# Changes to a nanobody against a bacterial CsbD family protein

The target, a bacterial CsbD family protein: MIKRTLTAIALSTALVSGVVYADGVWDQIEGNWTQFKGQVQDTWGELTDDEMDQIEGKRDQLVGIIQEKYGLAKEAAEQQVDEWAEKIGS

The starting nanobody, numbered sequentially rather than by an antibody scheme: QVQLQESGGGLVQAGGSLRLSCAVSGSFGSILVMDWYRQAPGKQRELVASLLNKGLTTYADSVKGRFTITRDNAKNTVYLQMNSLKPEDTAVYYCHAIVKDRYDSSTKNQYWGQGTQVTVSS

Modelled complex:
């Protein structure tokens, strides 16, 4: 049991590659989309269940639907999506 | 008809603080997003901070930890608290809002303020 706590050091070594974690966050979101749908709708209340199915956990799909439903510029929608994803990965 | 009125800009020394305000008035349903943009001379307008109606805040990387966006829903007013100001923060700051139409909730309208100048001297 104590050695498993020490192996958490290897986990902190993975944190040194923050860019890799950012890519891994979207792989995690895509692979677990059913779990993340509710959090997405809680954040962007204008999105419908059908739109959640279209997104399929893909970053660019979420950005595009947010742009359409909110009338946001791409940069603004990307910033929202990236900030939301960063908070999930923390 | 919606109007956005900015205030609070001015000249400040590097390291100083300013608070911008943007009051939304007129006829609208609900406010979905309130943003601050800025435009420095010779550069494109850039998004600085955003506040979604459900509470998500976002910030450009260049201002994270220094700027804070907040709102007072009773006054339909958004604020940008700007701390630890740098000369590169010098720009015209624009308030922007996306609101639902008062009578047709499927229609969204965008409005811009006239801008307020922020100048940070070294």
């Amino acid at each position: 049991m104590i050695k498993r706590t020490l192996t958490a050091i290897a986990l902190s070594t993975a944190l040194v590659s923050g860019v890799v974690y950012a890519d891994g966050v979207w792989d995690q979101i895509e692979g677990n989309w059913t779990q993340f749908k509710g959090q997405v709708q809680d954040t962007w209340g204008e999105l419908t269940d059908d739109e959640m199915d279209q997104i399929e956990g893909k970053r660019d799909q979420l950005v595009g639907i947010i742009q359409e439903k909110y009338g946001l510029a791409k940069e603004a929608a990307e910033q929202q999506v990236d900030e939301w994803a960063e908070k999930i990965g923390s | 008809q919606v109007q956005l009125q900015e205030s609070g800009g001015g000249l400040v020394q590097a390291g100083g603080s300013l608070r911008l305000s943007c009051a939304v008035s007129g006829s609208f349903g609900s406010i979905l997003v309130m943003d601050w943009y800025r435009q420095a001379p010779g550069k494109q307008r850039e998004l600085v901070a955003s506040l979604l109606n459900k509470g998500l805040t976002t910030y450009a990387d260049s201002v994270k930890g220094r700027f804070t966006i907040t709102r007072d829903n009773a006054k339909n007013t958004v604020y940008l608290q700007m701390n630890s100001l740098k000369p590169e923060d010098t720009a015209v700051y624009y308030c922007h809002a996306i609101v639902k139409d008062r009578y047709d909730s499927s229609t969204k309208n965008q409005y811009w303020g006239q801008g307020t100048q922020v100048t940070v001297s070294s």

All structures and binding outcomes here were computed, and none was measured.

1. Leu52Phe+Leu56His+Ile98Leu was predicted to be strongly deleterious relative to the starting design, the first parent. The two CDR2 leucines had covered target Thr43 and Gln80, with Leu52 also reaching Trp44 and Tyr70, while Ile98 in CDR3 lay against target Tyr70 and Leu72. The variant could not be placed reliably, and the effects of the three changes could not be separated.

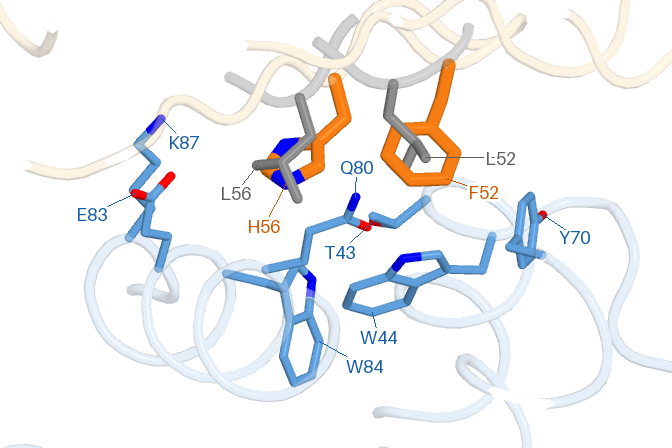
Leu52Phe+Leu56His near target Thr43, Trp44, Tyr70 and Gln80, with old side chains gray, new ones orange and target residues blue. These views use one predicted model apiece and draw its polar contacts as dashes; the discussion ignores those that don't recur across predictions.

2. Leu32Lys, in CDR1, was also strongly deleterious in the prediction. The leucine had rested on target Glu46 and Tyr70. Although lysine might have paired with the glutamate, no dependable binding mode emerged, suggesting that nonpolar contact with the tyrosine ring mattered more.

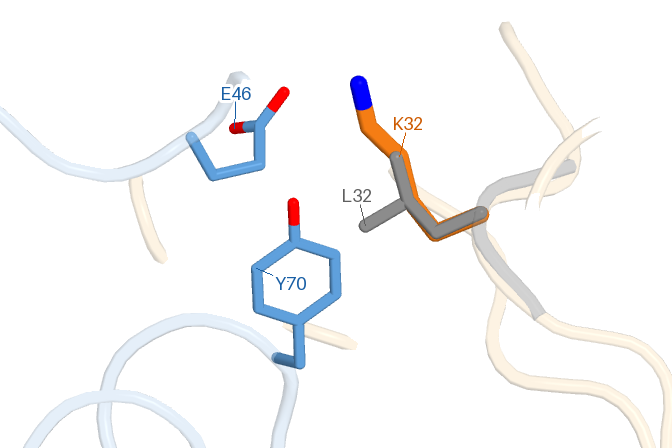
Leu32Lys, superimposed on the parent's pose, beside target Glu46 and Tyr70.

3. For Thr58Arg, in CDR2, the predicted effect was severely deleterious. Threonine had fitted against Gln79, Gln80 and Glu83 on a target helix, whereas arginine left the complex poorly defined. The site may have lacked room for so long a side chain, despite the complementary charge nearby.

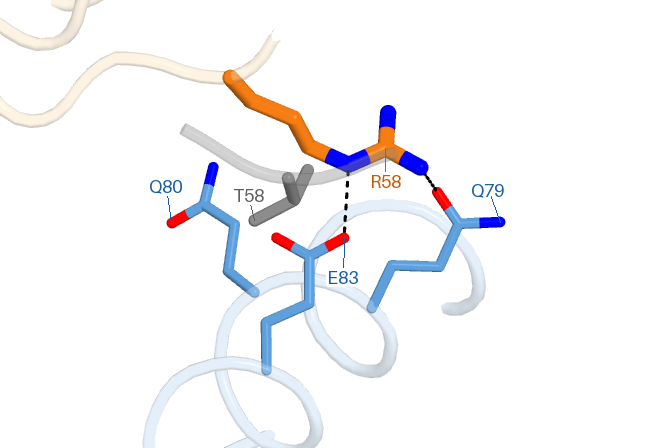
Thr58Arg with target Gln79, Gln80 and Glu83.

4. Lys54Thr was predicted to be beneficial, and this variant became the parent. The CDR2 lysine had simply leaned on target Thr43; threonine kept that contact and added a hydrogen bond to its backbone. Binder Leu56 also reached target Trp84. A short polar side chain probably helped seat the loop against the end of the helix.

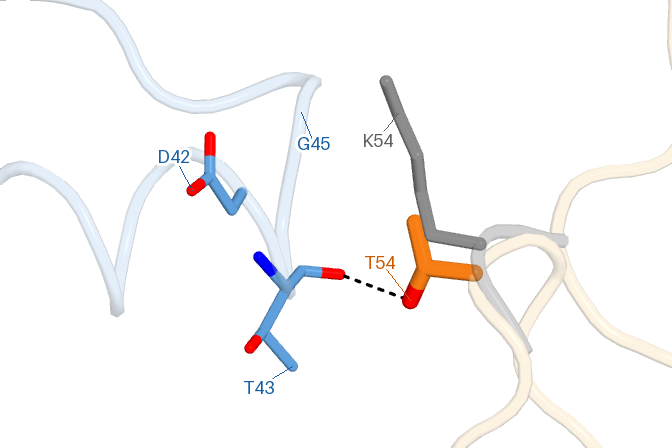
Lys54Thr beside target Asp42, Thr43 and Gly45.

5. Leu52Thr+Leu56Thr+Thr58Lys was predicted to be highly deleterious. These CDR2 residues had spanned the target from Thr43 and Trp44 to the helix bearing Gln80, and their replacements gave no trustworthy pose. Lost nonpolar surface and a long, charged residue at binder position 58 were both plausible causes.

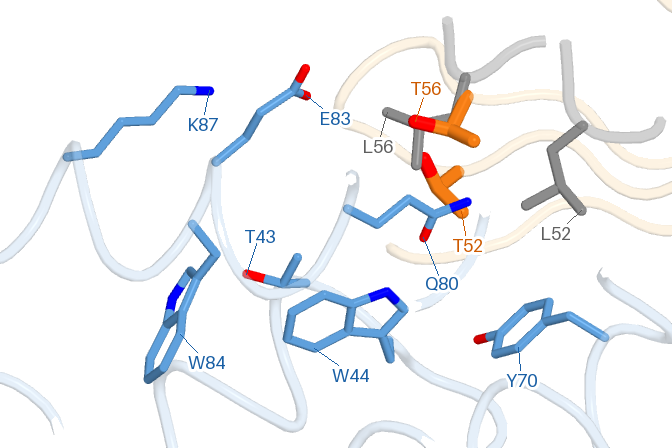
Leu52Thr+Leu56Thr near target Thr43, Trp44, Tyr70, Gln80 and Trp84.

6. Thr57Leu came out as neutral in the prediction and was not kept. Both residues at this CDR2 position only grazed target Glu83, so the added hydrophobic bulk apparently found little to cover.

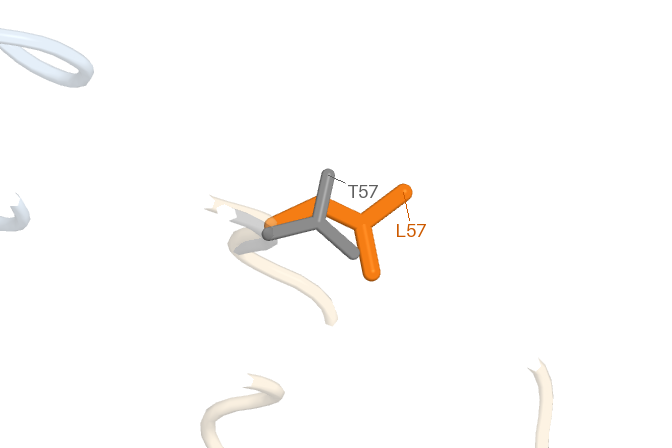
Thr57Leu, with no target residue near enough to be drawn.

7. Leu56Pro+Lys100Thr had a strongly deleterious predicted effect. Leucine had contacted target Thr43, Gln80, Trp84 and Lys87, but proline merely brushed Thr43. In CDR3, the salt bridge from Lys100 to target Glu46 vanished, and threonine made no lasting contact. Binder Leu52 lost target Tyr70, binder Val33 shifted from target Leu72 to Tyr70, and the backbone of binder Tyr59 gained a hydrogen bond to target Gln79. Either change could have accounted for the decline.

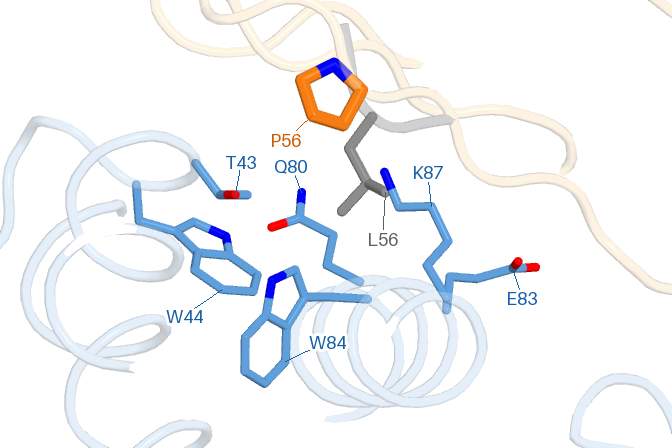
Leu56Pro among target Thr43, Gln80, Trp84 and Lys87.

8. Ile98Leu alone was predicted to be strongly deleterious. Leucine retained target Tyr70 but let go of Leu72. The disturbance spread, with binder Val33 losing target Leu72 and binder Leu52 losing target Thr43 and Tyr70. Since the two isomers are similarly hydrophobic, the shape of the β-branched isoleucine was probably what suited this site.

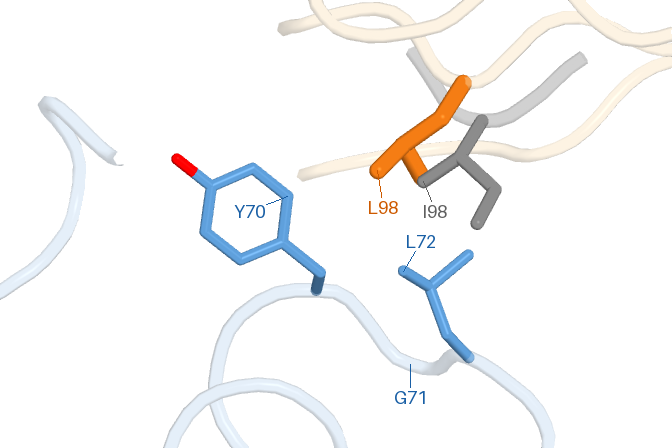
Ile98Leu against target Tyr70, Gly71 and Leu72.

9. With Leu56Arg, the prediction was again severely deleterious, and no reliable complex was obtained. Leucine had sat among target Thr43, Gln80, Trp84 and Lys87. Arginine would have brought positive charge to a partly nonpolar site next to that lysine, a likely mismatch.

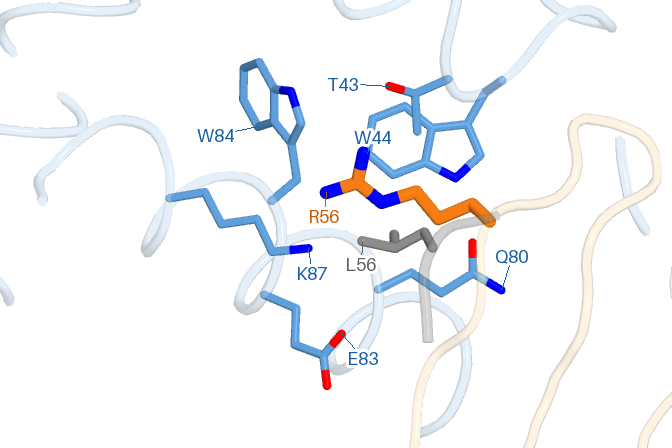
Leu56Arg with target Thr43, Gln80, Trp84 and Lys87.

10. Leu52Ile+Tyr59Leu was predicted to be deleterious. Binder Ile52 held on to target Trp44 and Gln80 but lost Thr43 and Tyr70, although binder Val33 picked up the latter. Either residue at CDR2 position 59 hardly met target Gln79. The contacts therefore pointed toward position 52, though neither change was tested alone.

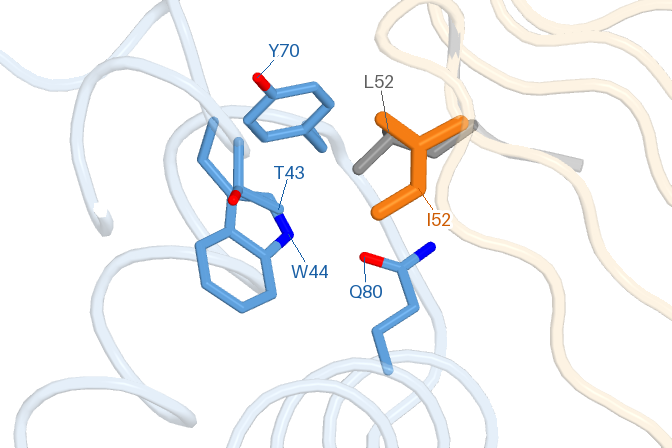
Leu52Ile beside target Thr43, Trp44, Tyr70 and Gln80.

11. Ser50Asp+Ile98Leu+Lys100Arg was highly deleterious by prediction and left the binder's placement uncertain. In the parent, Ser50 of CDR2 had skimmed target Gln80, Ile98 had met target Tyr70 and Leu72, and Lys100 had paired with target Glu46. Given trial 8, Ile98Leu could have been enough, so little could be concluded about the other two changes.

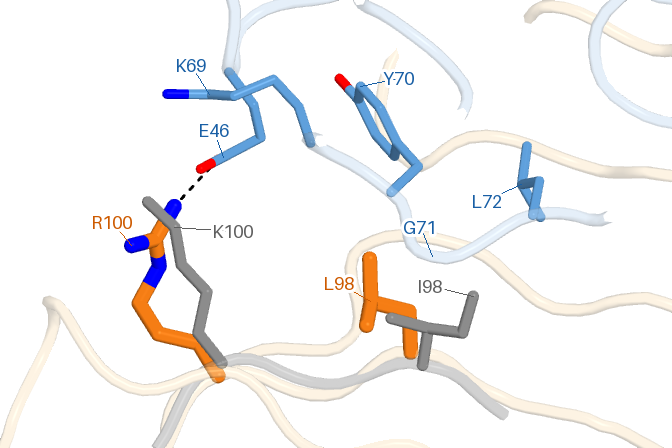
Ile98Leu+Lys100Arg near target Glu46, Tyr70 and Leu72.

12. Leu52Thr, now on its own, was predicted to be strongly deleterious. Leucine's contacts with target Thr43, Trp44, Tyr70 and Gln80 dwindled to a glancing one with Gln80. Binder Leu56 gained target Trp44, which did not compensate. A small polar residue seemed a poor partner for this aromatic patch.

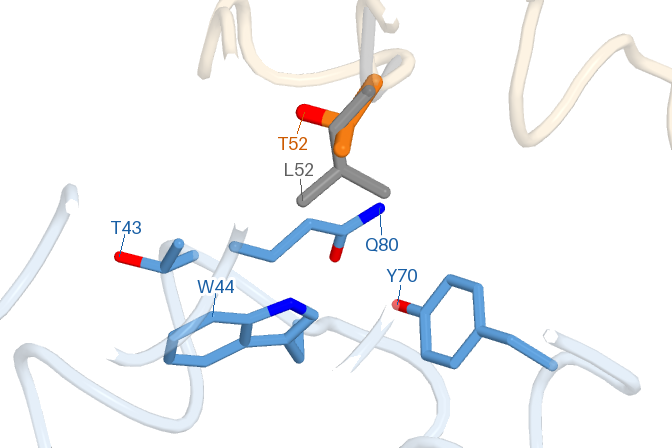
Leu52Thr with target Thr43, Trp44, Tyr70 and Gln80.

13. The predicted effect of Leu56Asn was deleterious. Asparagine kept target Thr43 but gave up Gln80, Trp84 and Lys87. The backbone of binder Tyr59 gained hydrogen bonds to target Gln79 and Glu83, while Lys108 in CDR3 lost its salt bridge to target Glu46. Position 56 appeared to need more nonpolar surface to bridge the two target helices.

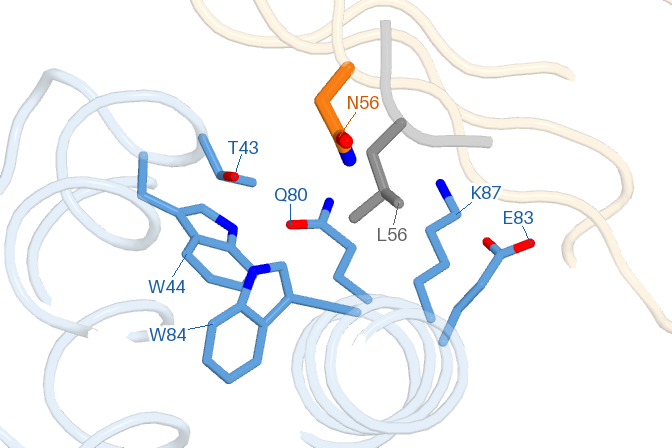
Leu56Asn near target Thr43, Gln80, Trp84 and Lys87.

14. Leu56Tyr+Thr58Val+Gln110Tyr was predicted to be beneficial, and all three changes joined Lys54Thr in the parent. Binder Tyr56 lay against target Thr43, Gln80 and Trp84 and hydrogen-bonded to the backbones of the last two. Val58 kept target Gln79 and Gln80 but not Glu83. In CDR3, Tyr110 preserved the hydrogen bond to the backbone of target Gly71 and added packing there.

Elsewhere, new hydrogen bonds linked binder Asn53 to target Glu46, and the backbones of binder Thr57 and Tyr59 to target Lys87 and Gln79, respectively. Binder Val33, Leu47 and Leu52 lost their respective contacts with target Leu72, Ala76 and Thr43. Tyrosine's combination of ring and hydroxyl plausibly helped, but the gain belonged to the set.

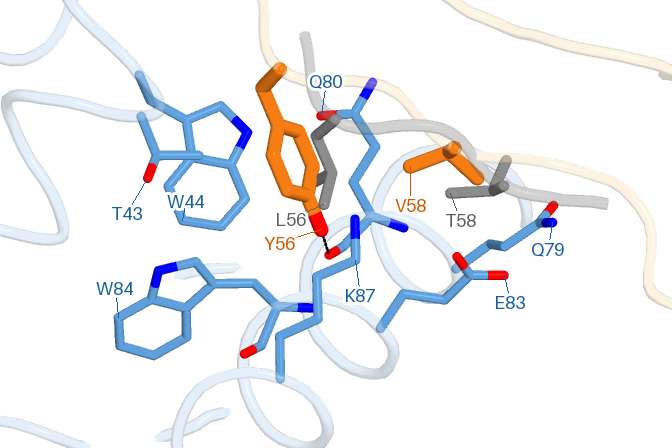
Leu56Tyr+Thr58Val among target Thr43, Gln79, Gln80 and Trp84.

15. Leu32Ile+Thr54Asp+Tyr56Arg had a severely deleterious predicted effect, with no convincing pose. It replaced the binder's partners for target Glu46 and Tyr70, for the Thr43 backbone, and for Gln80 and Trp84. Arginine at position 56 had already fared badly alone and was a likely contributor, though the other changes may have added to it.

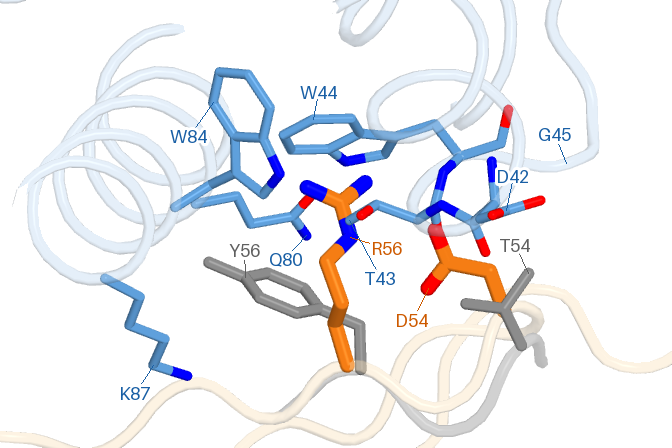
Thr54Asp+Tyr56Arg, superimposed on the parent's pose, near target Asp42, Thr43, Gln80 and Trp84.

16. Leu52Val+Thr57Ala was predicted to be beneficial and was kept. Valine retained target Tyr70 but not Trp44 or Gln80, and alanine lost the backbone hydrogen bond to target Lys87. Meanwhile, binder Tyr56 gained target Trp44, binder Val33 gained target Tyr70, and binder Lys108 hydrogen-bonded to the backbone of target Glu68. The changed residues' own contacts did not explain the improvement; perhaps smaller side chains let their neighbors settle closer.

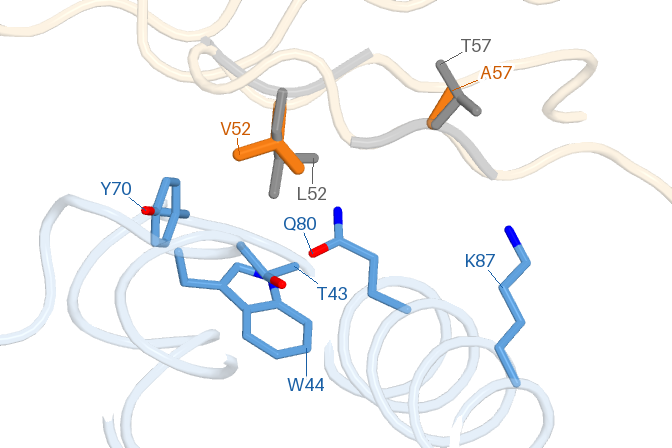
Leu52Val+Thr57Ala with target Trp44, Tyr70, Gln80 and Lys87.

The best design carried Leu52Val+Lys54Thr+Leu56Tyr+Thr57Ala+Thr58Val+Gln110Tyr. Together these changes were predicted to be strongly beneficial relative to the start, and the interface was modelled with confidence.

Its sequence: QVQLQESGGGLVQAGGSLRLSCAVSGSFGSILVMDWYRQAPGKQRELVASLVNTGYAVYADSVKGRFTITRDNAKNTVYLQMNSLKPEDTAVYYCHAIVKDRYDSSTKNYYWGQGTQVTVSS

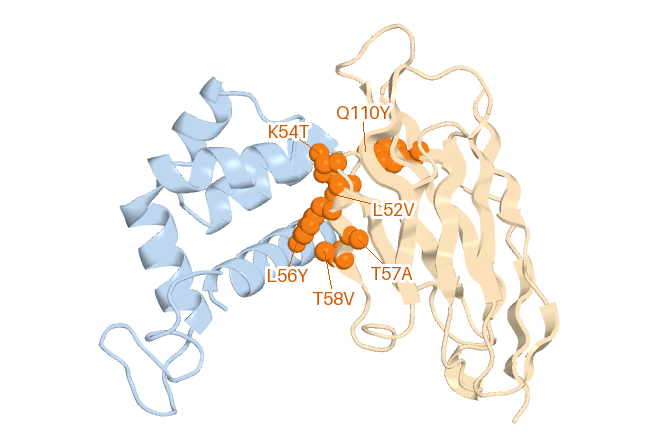
The final complex, with the target pale blue, the binder pale orange and side chains that differ from the start as orange spheres.

The predictions favored nonpolar cover over target Tyr70 and Leu72, supplied by binder Leu32, Val33, Ile98 and an aliphatic residue at 52. Leucine served at 52 initially, and valine did well alongside Tyr56 and Ala57. Toward the target helices, the favored binder had a short hydrogen-bonding residue at 54, a tyrosine at 56 that could both pack and bond to backbone, and a compact, uncharged residue at 58. Around this core, binder Asn53 and Lys100 engaged target Glu46, framework Lys64 paired with target Glu83, and binder Lys108 and Tyr110 held the target backbone at Glu68 and Gly71.

The predictions argued against long, positively charged side chains at binder positions 32, 56 and 58, even with a target glutamate nearby. They also disfavored small polar residues at 52 and 56, and even the conservative exchange of isoleucine for leucine at 98.